The target is a DUF2493 domain-containing protein.

Target sequence: MTFNIGNDFRVIIAGGRDFNNYDVLYQCAKWALLNYIHSDIPITIVSGTARGADSLGESFAKDNSFSILPIPADWKRYGKKAGYLRNAEMAKHANALIAFWDGHSRGTRHMIDLAYKHNLEVLIFDYQGNLNRGD

Starting nanobody (VHH), numbered sequentially rather than by an antibody scheme: QVQLVESGGGLVQAGGSLRLSCAASGSTFGIYTMGWYRQAPGKQRELVAAIALFSLTDYGDFVKGRFTISRGNAKNTVYLQMNSLSVEDTAVYYCAAFVLDRGGNEEQYWGQGTQVTVSS

The predicted pose of the binder on its target:
């Protein structure tokens, strides 16, 4: 049994702040989640609330009536460490990561590294929707 | 083109256990689900266990908790742990991989099968 403890499947959708292709995100995320969508298991999208992939992931959740668990960075309290702390918190609340990564973004790289460290299942797509296993 | 190699079949006494392995190679991008099906003489091929992306699993009703599907570290390998075997489990066991594109087109790939024989 691989269901999460909270009776829902929690997936982070994250990636570059310059990623703006909702059609690619929609097709990739829908493909990745197809079996869960057709199951009785509720889906929750975990969002870091940033621009780009995070925001598009929230749109994906709304368009499919999935729950959203927002985990925003507290820039006022933690300054430049806020993004790192937010990514670590997201990894603790999720089963999986779907990332949209240009191969260069250090913030996206950091989220991917944390997901592996926390034994999340990880799918990495480039900006054209091509799958990169990330292993 | 996906190639599937099964191993682990054989002869086992009733009540015993076997572990089947299946490794996928070739063009493994897009494999969405891997699993095990079985076929006994005179019967139709039936689902034993499947594991999909993000580790969602499904089992045939006859399994009743006796079998467990899992992925290996390489993610293109699946295992079937079979416990509490009975003579009714005697069959050829086939590994399957299903490739689903984002347009909804599905391709199926099958191994050659491995015989499992349970004696009383």
């Amino acid at each position: 049994m691989t269901f999460n403890i909270g009776n829902d499947f929690r997936v982070i959708i994250a990636g570059g702040r310059d990623f703006n292709n909702y059609d690619v995100l929609y097709q990739c995320a829908k493909w990745a989640l197809l079996n869960y969508i057709h199951s009785d298991i509720p889906i929750t999208i975990v969002s870091g609330t940033a621009r780009g992939a995070d925001s598009l992931g929230e749109s994906f959740a709304k368009d499919n009536s999935f729950s959203i668990l927002p985990i925003p960075a507290d820039w006022k309290r933690y300054g430049k460490k806020a993004g790192y702390l937010r990514n670590a918190e997201m990894a603790k609340h999720a089963n999986a990561l779907i990332a949209f990564w240009d191969g260069h973004s250090r913030g996206t790289r950091h989220m991917i590294d944390l997901a592996y460290k926390h034994n999340l299942e990880v799918l990495i797509f480039d900006y054209q929707g091509n799958l990169n296993r990330g292993d | 083109q996906v190639q599937l190699v099964e191993s682990g079949g054989g002869l086992v006494q009733a009540g015993g256990s076997l572990r089947l392995s299946c490794a996928a190679s070739g063009s493994t991008f897009g494999i969405y689900t891997m699993g095990w099906y079985r076929q006994a003489p005179g019967k139709q091929r039936e689902l034993v266990a499947a594991i999909a992306l993000f580790s969602l699993t499904d089992y045939g009703d006859f399994v009743k908790g006796r079998f467990t599907i899992s992925r290996g570290n390489a993610k293109n390998t699946v295992y079937l742990q079979m416990n509490s075997l009975s003579v009714e489990d005697t069959a050829v066991y086939y590994c399957a991989a299903f490739v689903l594109d984002r347009g909804g087109n599905e391709e199926q790939y099958w191994g050659q099968g491995t015989q499992v024989t349970v004696s009383s």

All structures and binding outcomes here are computed predictions, not measurements.

The first candidate makes the swap F54V in the starting nanobody, which serves as the reference. F54, in CDR2, nestles among the target's F9, A32, L33, A96, I98, E121 and L123, with backbone hydrogen bonds to Y36 and E121. The swap is expected to reduce affinity sharply. No reliable pose emerges, probably because valine cannot fill this largely hydrophobic pocket.

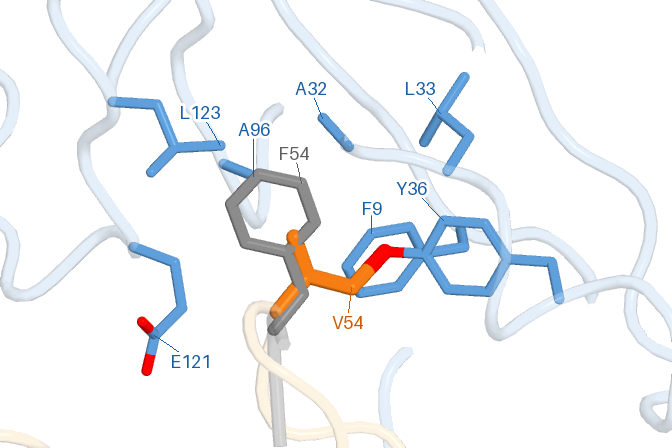
F54V near target F9, L33 and L123, with the old side chain gray, the new one orange and target residues blue. These views use one predicted model apiece and draw its polar contacts as dashes; the text follows the consensus of the predictions, so the two can differ.

L53I+F54D changes the pocket residue and its neighbor L53, which rests on W31 and A32 of a target helix. This is a far poorer predicted binder, with no dependable placement. Burying aspartate's charge is a likely cost, though the swaps are not separated.

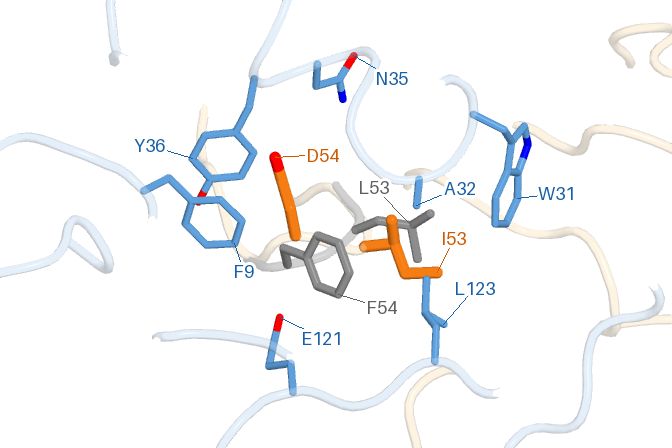
L53I+F54D laid onto the reference pose, near target F9, W31 and A32.

In F29M+L56D+L100I, the old L56 lies against target N35 and Y36, while F29 grazes target L131 and R133, and L100 grazes W31 and L34. Affinity is expected to fall. The pose shifts: M29 meets target W31, I100 meets L34, and D56 hydrogen-bonds to Y36. CDR1 gains backbone hydrogen bonds, but F54 loses target L33 and its bond to Y36, suggesting a less secure seat in the pocket.

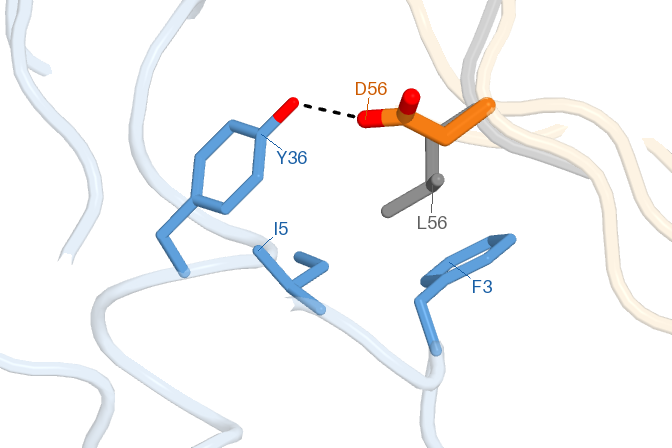
L56D near target F3, I5 and Y36, with the old binder laid onto the new pose.

F54Y+L56T alters both the ring in the pocket and the leucine on target N35 and Y36. The pair is expected to reduce affinity greatly, and its position on the target is uncertain. The pocket may not accommodate a hydroxyl, threonine may cover the helix poorly, or both.

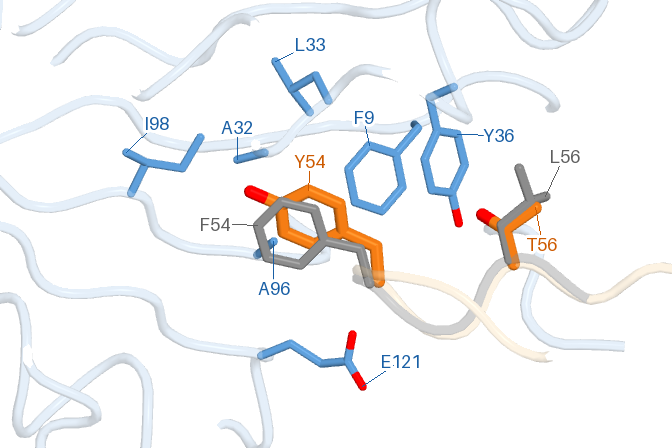
F54Y+L56T laid onto the reference pose, near target F9, Y36 and I98.

Next is S55A+D101S. S55 hydrogen-bonds to target E121 through side chain and backbone, whereas D101 in CDR3 has no lasting contact. The candidate is a poorer predicted binder. A55 only brushes target Y36 and E121, and the binder's R102 loses its bond to the backbone of target G129. The missing serine hydroxyl is a plausible cause.

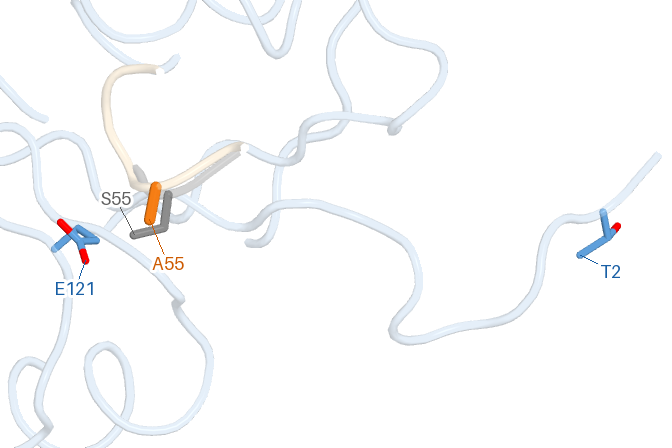
S55A beside target T2 and E121.

L56D now comes alone, replacing the leucine that covers target N35 and Y36. Predicted affinity drops steeply, and no trustworthy pose is found. This surface seems to prefer a nonpolar partner. The milder loss in F29M+L56D+L100I suggests that the accompanying swaps partly compensate there.

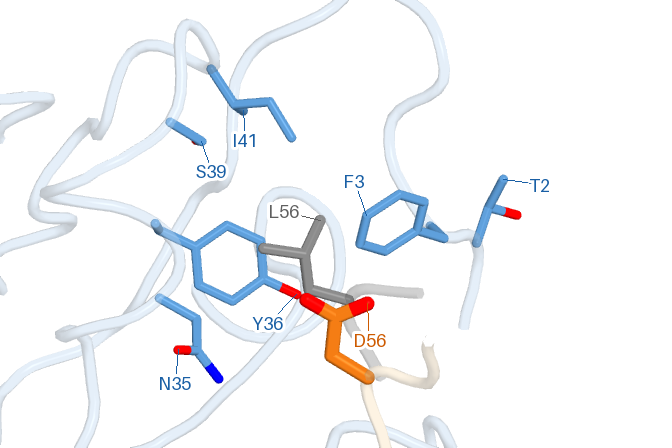
L56D near target N35, Y36, S39 and I41.

F54V+L56F+R102V changes the pocket residue, the leucine on the helix, and the arginine bonded to target G129. The result is a much poorer predicted binder that cannot be placed reliably. F54V alone does comparable damage, so little can be learned about the other swaps.

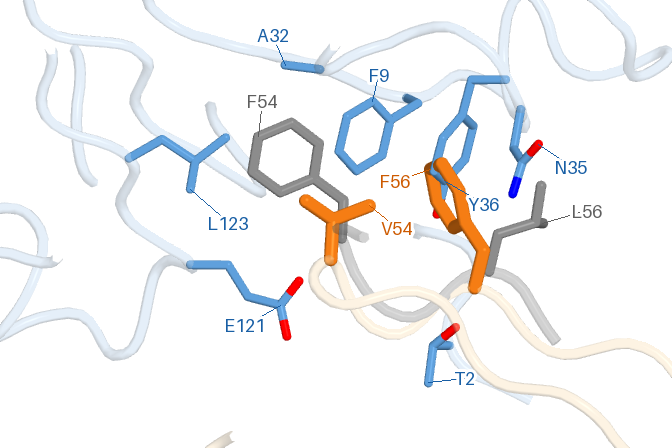
F54V+L56F laid onto the reference pose, near target F9, N35 and Y36.

F29V+S55K replaces the ring skimming target L131 and R133 and the serine bonded to target E121. Expected affinity is essentially unchanged. V29 lightly touches target W31, and K55 lies along E121 in a salt bridge, which may make up for the lost hydrogen bonds.

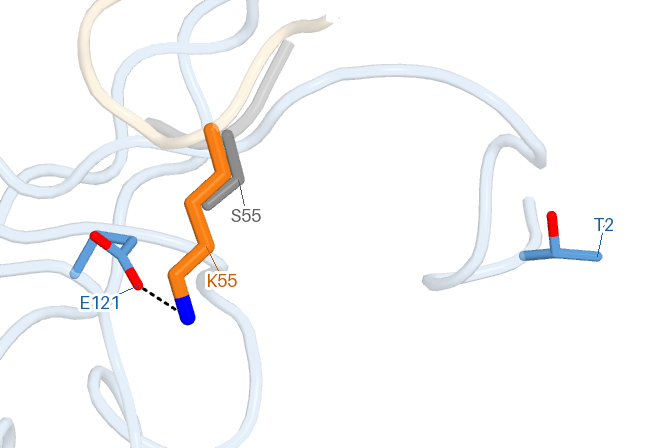
S55K beside target T2 and E121.

F54R+L100K puts positive charges in place of the pocket phenylalanine and the leucine grazing target W31 and L34. It is expected to reduce affinity heavily and yields no credible pose. Although target E121 is nearby, the mostly nonpolar pocket probably suits arginine badly.

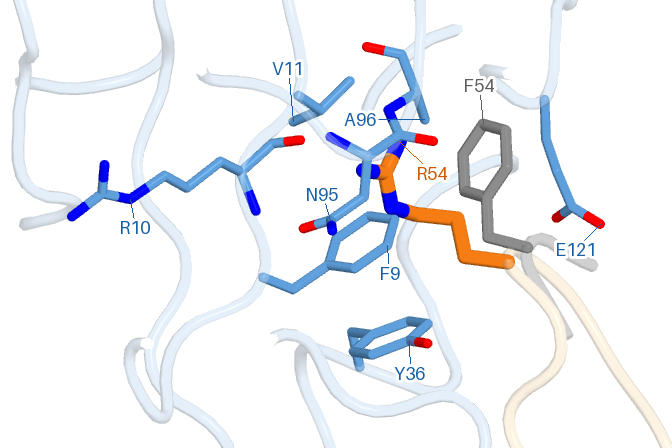
F54R laid onto the reference pose, near target F9, V11, A96 and E121.

With F54L+L56V, the side chains in the pocket and on target N35 and Y36 shrink but stay hydrophobic. This is a far poorer predicted binder, again without a settled pose. Hydrophobicity alone appears insufficient, and size or shape likely matters at one or both positions.

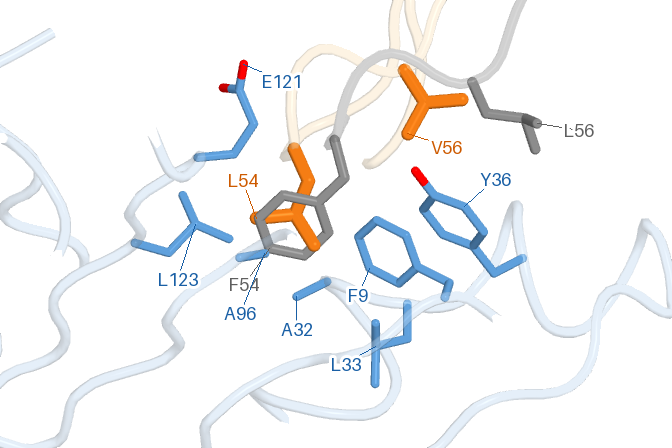
F54L+L56V near target F9, L33, Y36 and L123.

Y32M replaces a CDR1 tyrosine that lies on target W31, L34 and N35. The swap is expected to enhance affinity, and this candidate becomes the reference. M32 keeps W31 and L34 but leaves N35, while the binder's F29 settles against target R133 and F54 against Y36. Flexible methionine may let the neighboring loops seat more closely.

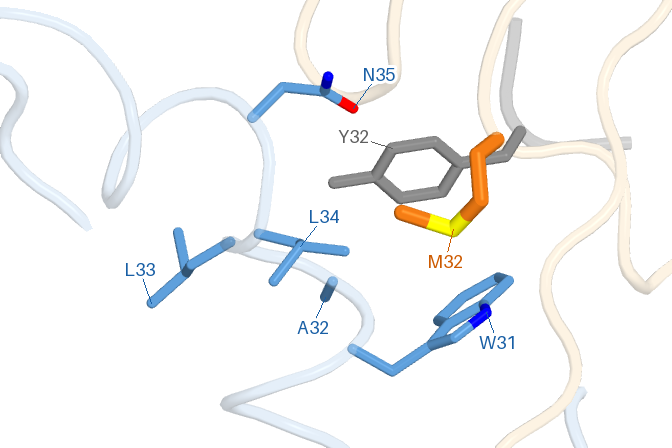
Y32M beside target W31, L34 and N35.

S55H, made with M32 in place, exchanges the serine that hydrogen-bonds to target E121. A large loss of affinity is predicted. H55 touches E121 without bonding to it, and the binder's F29 loses its packing on target R133. Unlike lysine, histidine seems to add bulk without a compensating polar interaction.

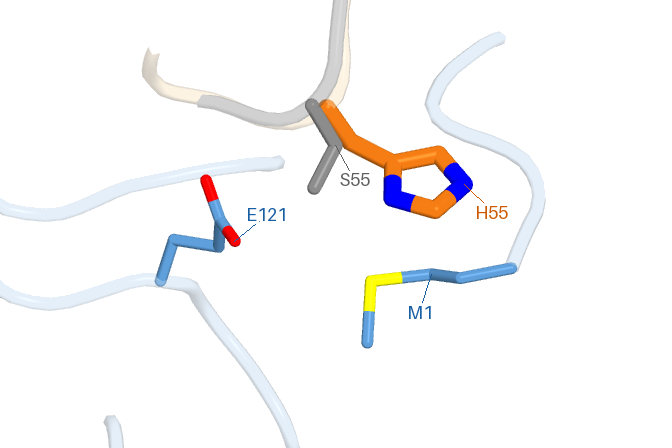
S55H beside target M1 and E121.

F29S+L100Y follows. In the reference, F29 leans on target R133 and L100 makes a backbone hydrogen bond to target W31. The candidate is a better predicted binder, so both swaps join the reference. Y100 keeps that bond and adds packing on target L34, while S29 makes only glancing contact. F54 loses its backbone bond to target E121, and R102 leaves target Q27 and C28. The L34 contact may help, but the contacts do not clearly explain the gain.

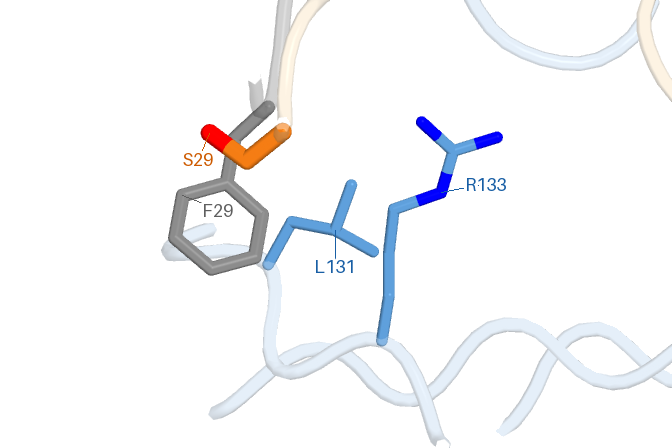
F29S near target L131 and R133.

S29Q+R102V replaces the serine skimming target W31, L131 and R133, and the arginine that rests on target W31 and bonds to the G129 backbone. Together they are expected to reduce affinity. Q29 reaches target R133, but V102 has no steady partner. Losing the arginine's reach probably outweighs the added contact.

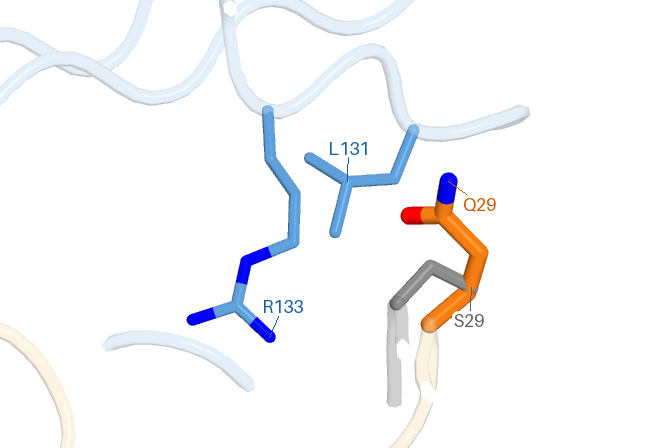
S29Q near target L131 and R133.

S55D+Y100A removes the serine bonded to target E121 and the ring on target L34. This makes a much poorer predicted binder. D55 brings a negative charge close to E121, and A100 keeps the backbone bond to target W31 but no longer covers L34. Repulsion and lost packing may both contribute.

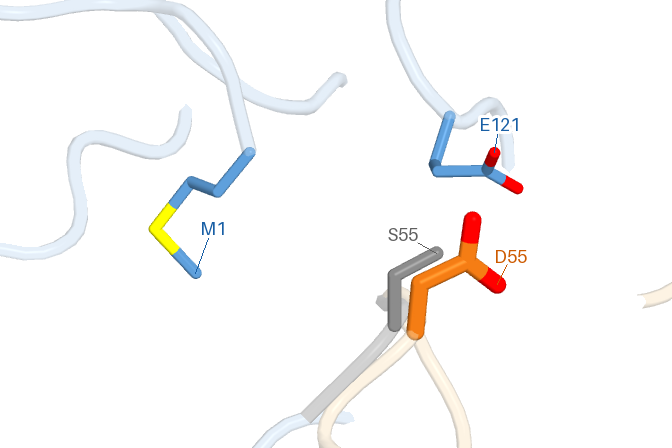
S55D beside target M1 and E121.

In L53V+L56F+Y100I, the old L53 contacts target W31, A32 and L123, L56 covers target N35 and Y36, and Y100 engages target W31 and L34. The combination is expected to enhance affinity and becomes the reference. V53 gives up L123, F56 extends to target S39, and I100 retains the tyrosine's contacts. The binder's R102 gains packing on target Q27, C28 and G129. Meanwhile, A52 leaves target N35, F54 stops packing against Y36, and S55 loses its backbone bond to E121. Broader coverage by F56 and R102 may explain the gain, though no swap can be credited alone.

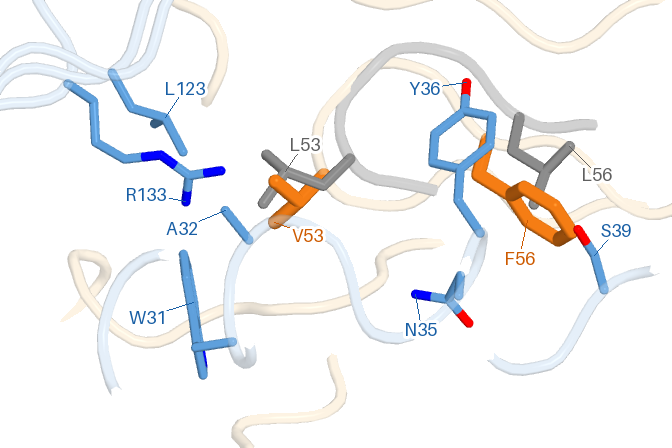
L53V+L56F near target W31, A32, N35, Y36 and S39.

The best design overall carries F29S+Y32M+L53V+L56F+L100I. It is a far better predicted binder than the start, with a confidently modelled interface.

Final sequence: QVQLVESGGGLVQAGGSLRLSCAASGSTSGIMTMGWYRQAPGKQRELVAAIAVFSFTDYGDFVKGRFTISRGNAKNTVYLQMNSLSVEDTAVYYCAAFVIDRGGNEEQYWGQGTQVTVSS

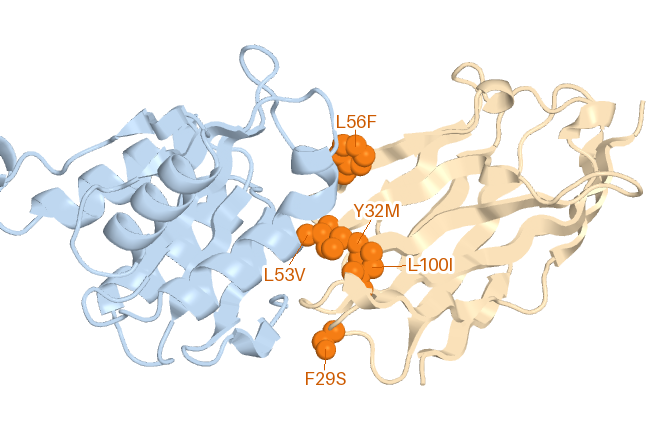
The final complex, with the target pale blue, the binder pale orange and side chains that differ from the start as orange spheres.

Against this target, the predictions favor phenylalanine at binder position 54, filling the pocket around target F9, L33, I98 and L123. Every candidate that replaces it is a far poorer predicted binder, although only valine is tested alone. They also favor nonpolar side chains along the target helix around W31 to Y36: methionine at binder position 32 and, as a set, valine at 53, phenylalanine at 56 and isoleucine at 100.

At the edges, binder position 55 does best as a polar partner for target E121, with serine retained and lysine apparently tolerated. Arginine at 102 seems worth keeping for its bond to target G129, while position 29 can be small. The things to avoid are smaller, more polar or charged residues at 54, aspartate at 56, and histidine or, probably, aspartate or alanine at 55.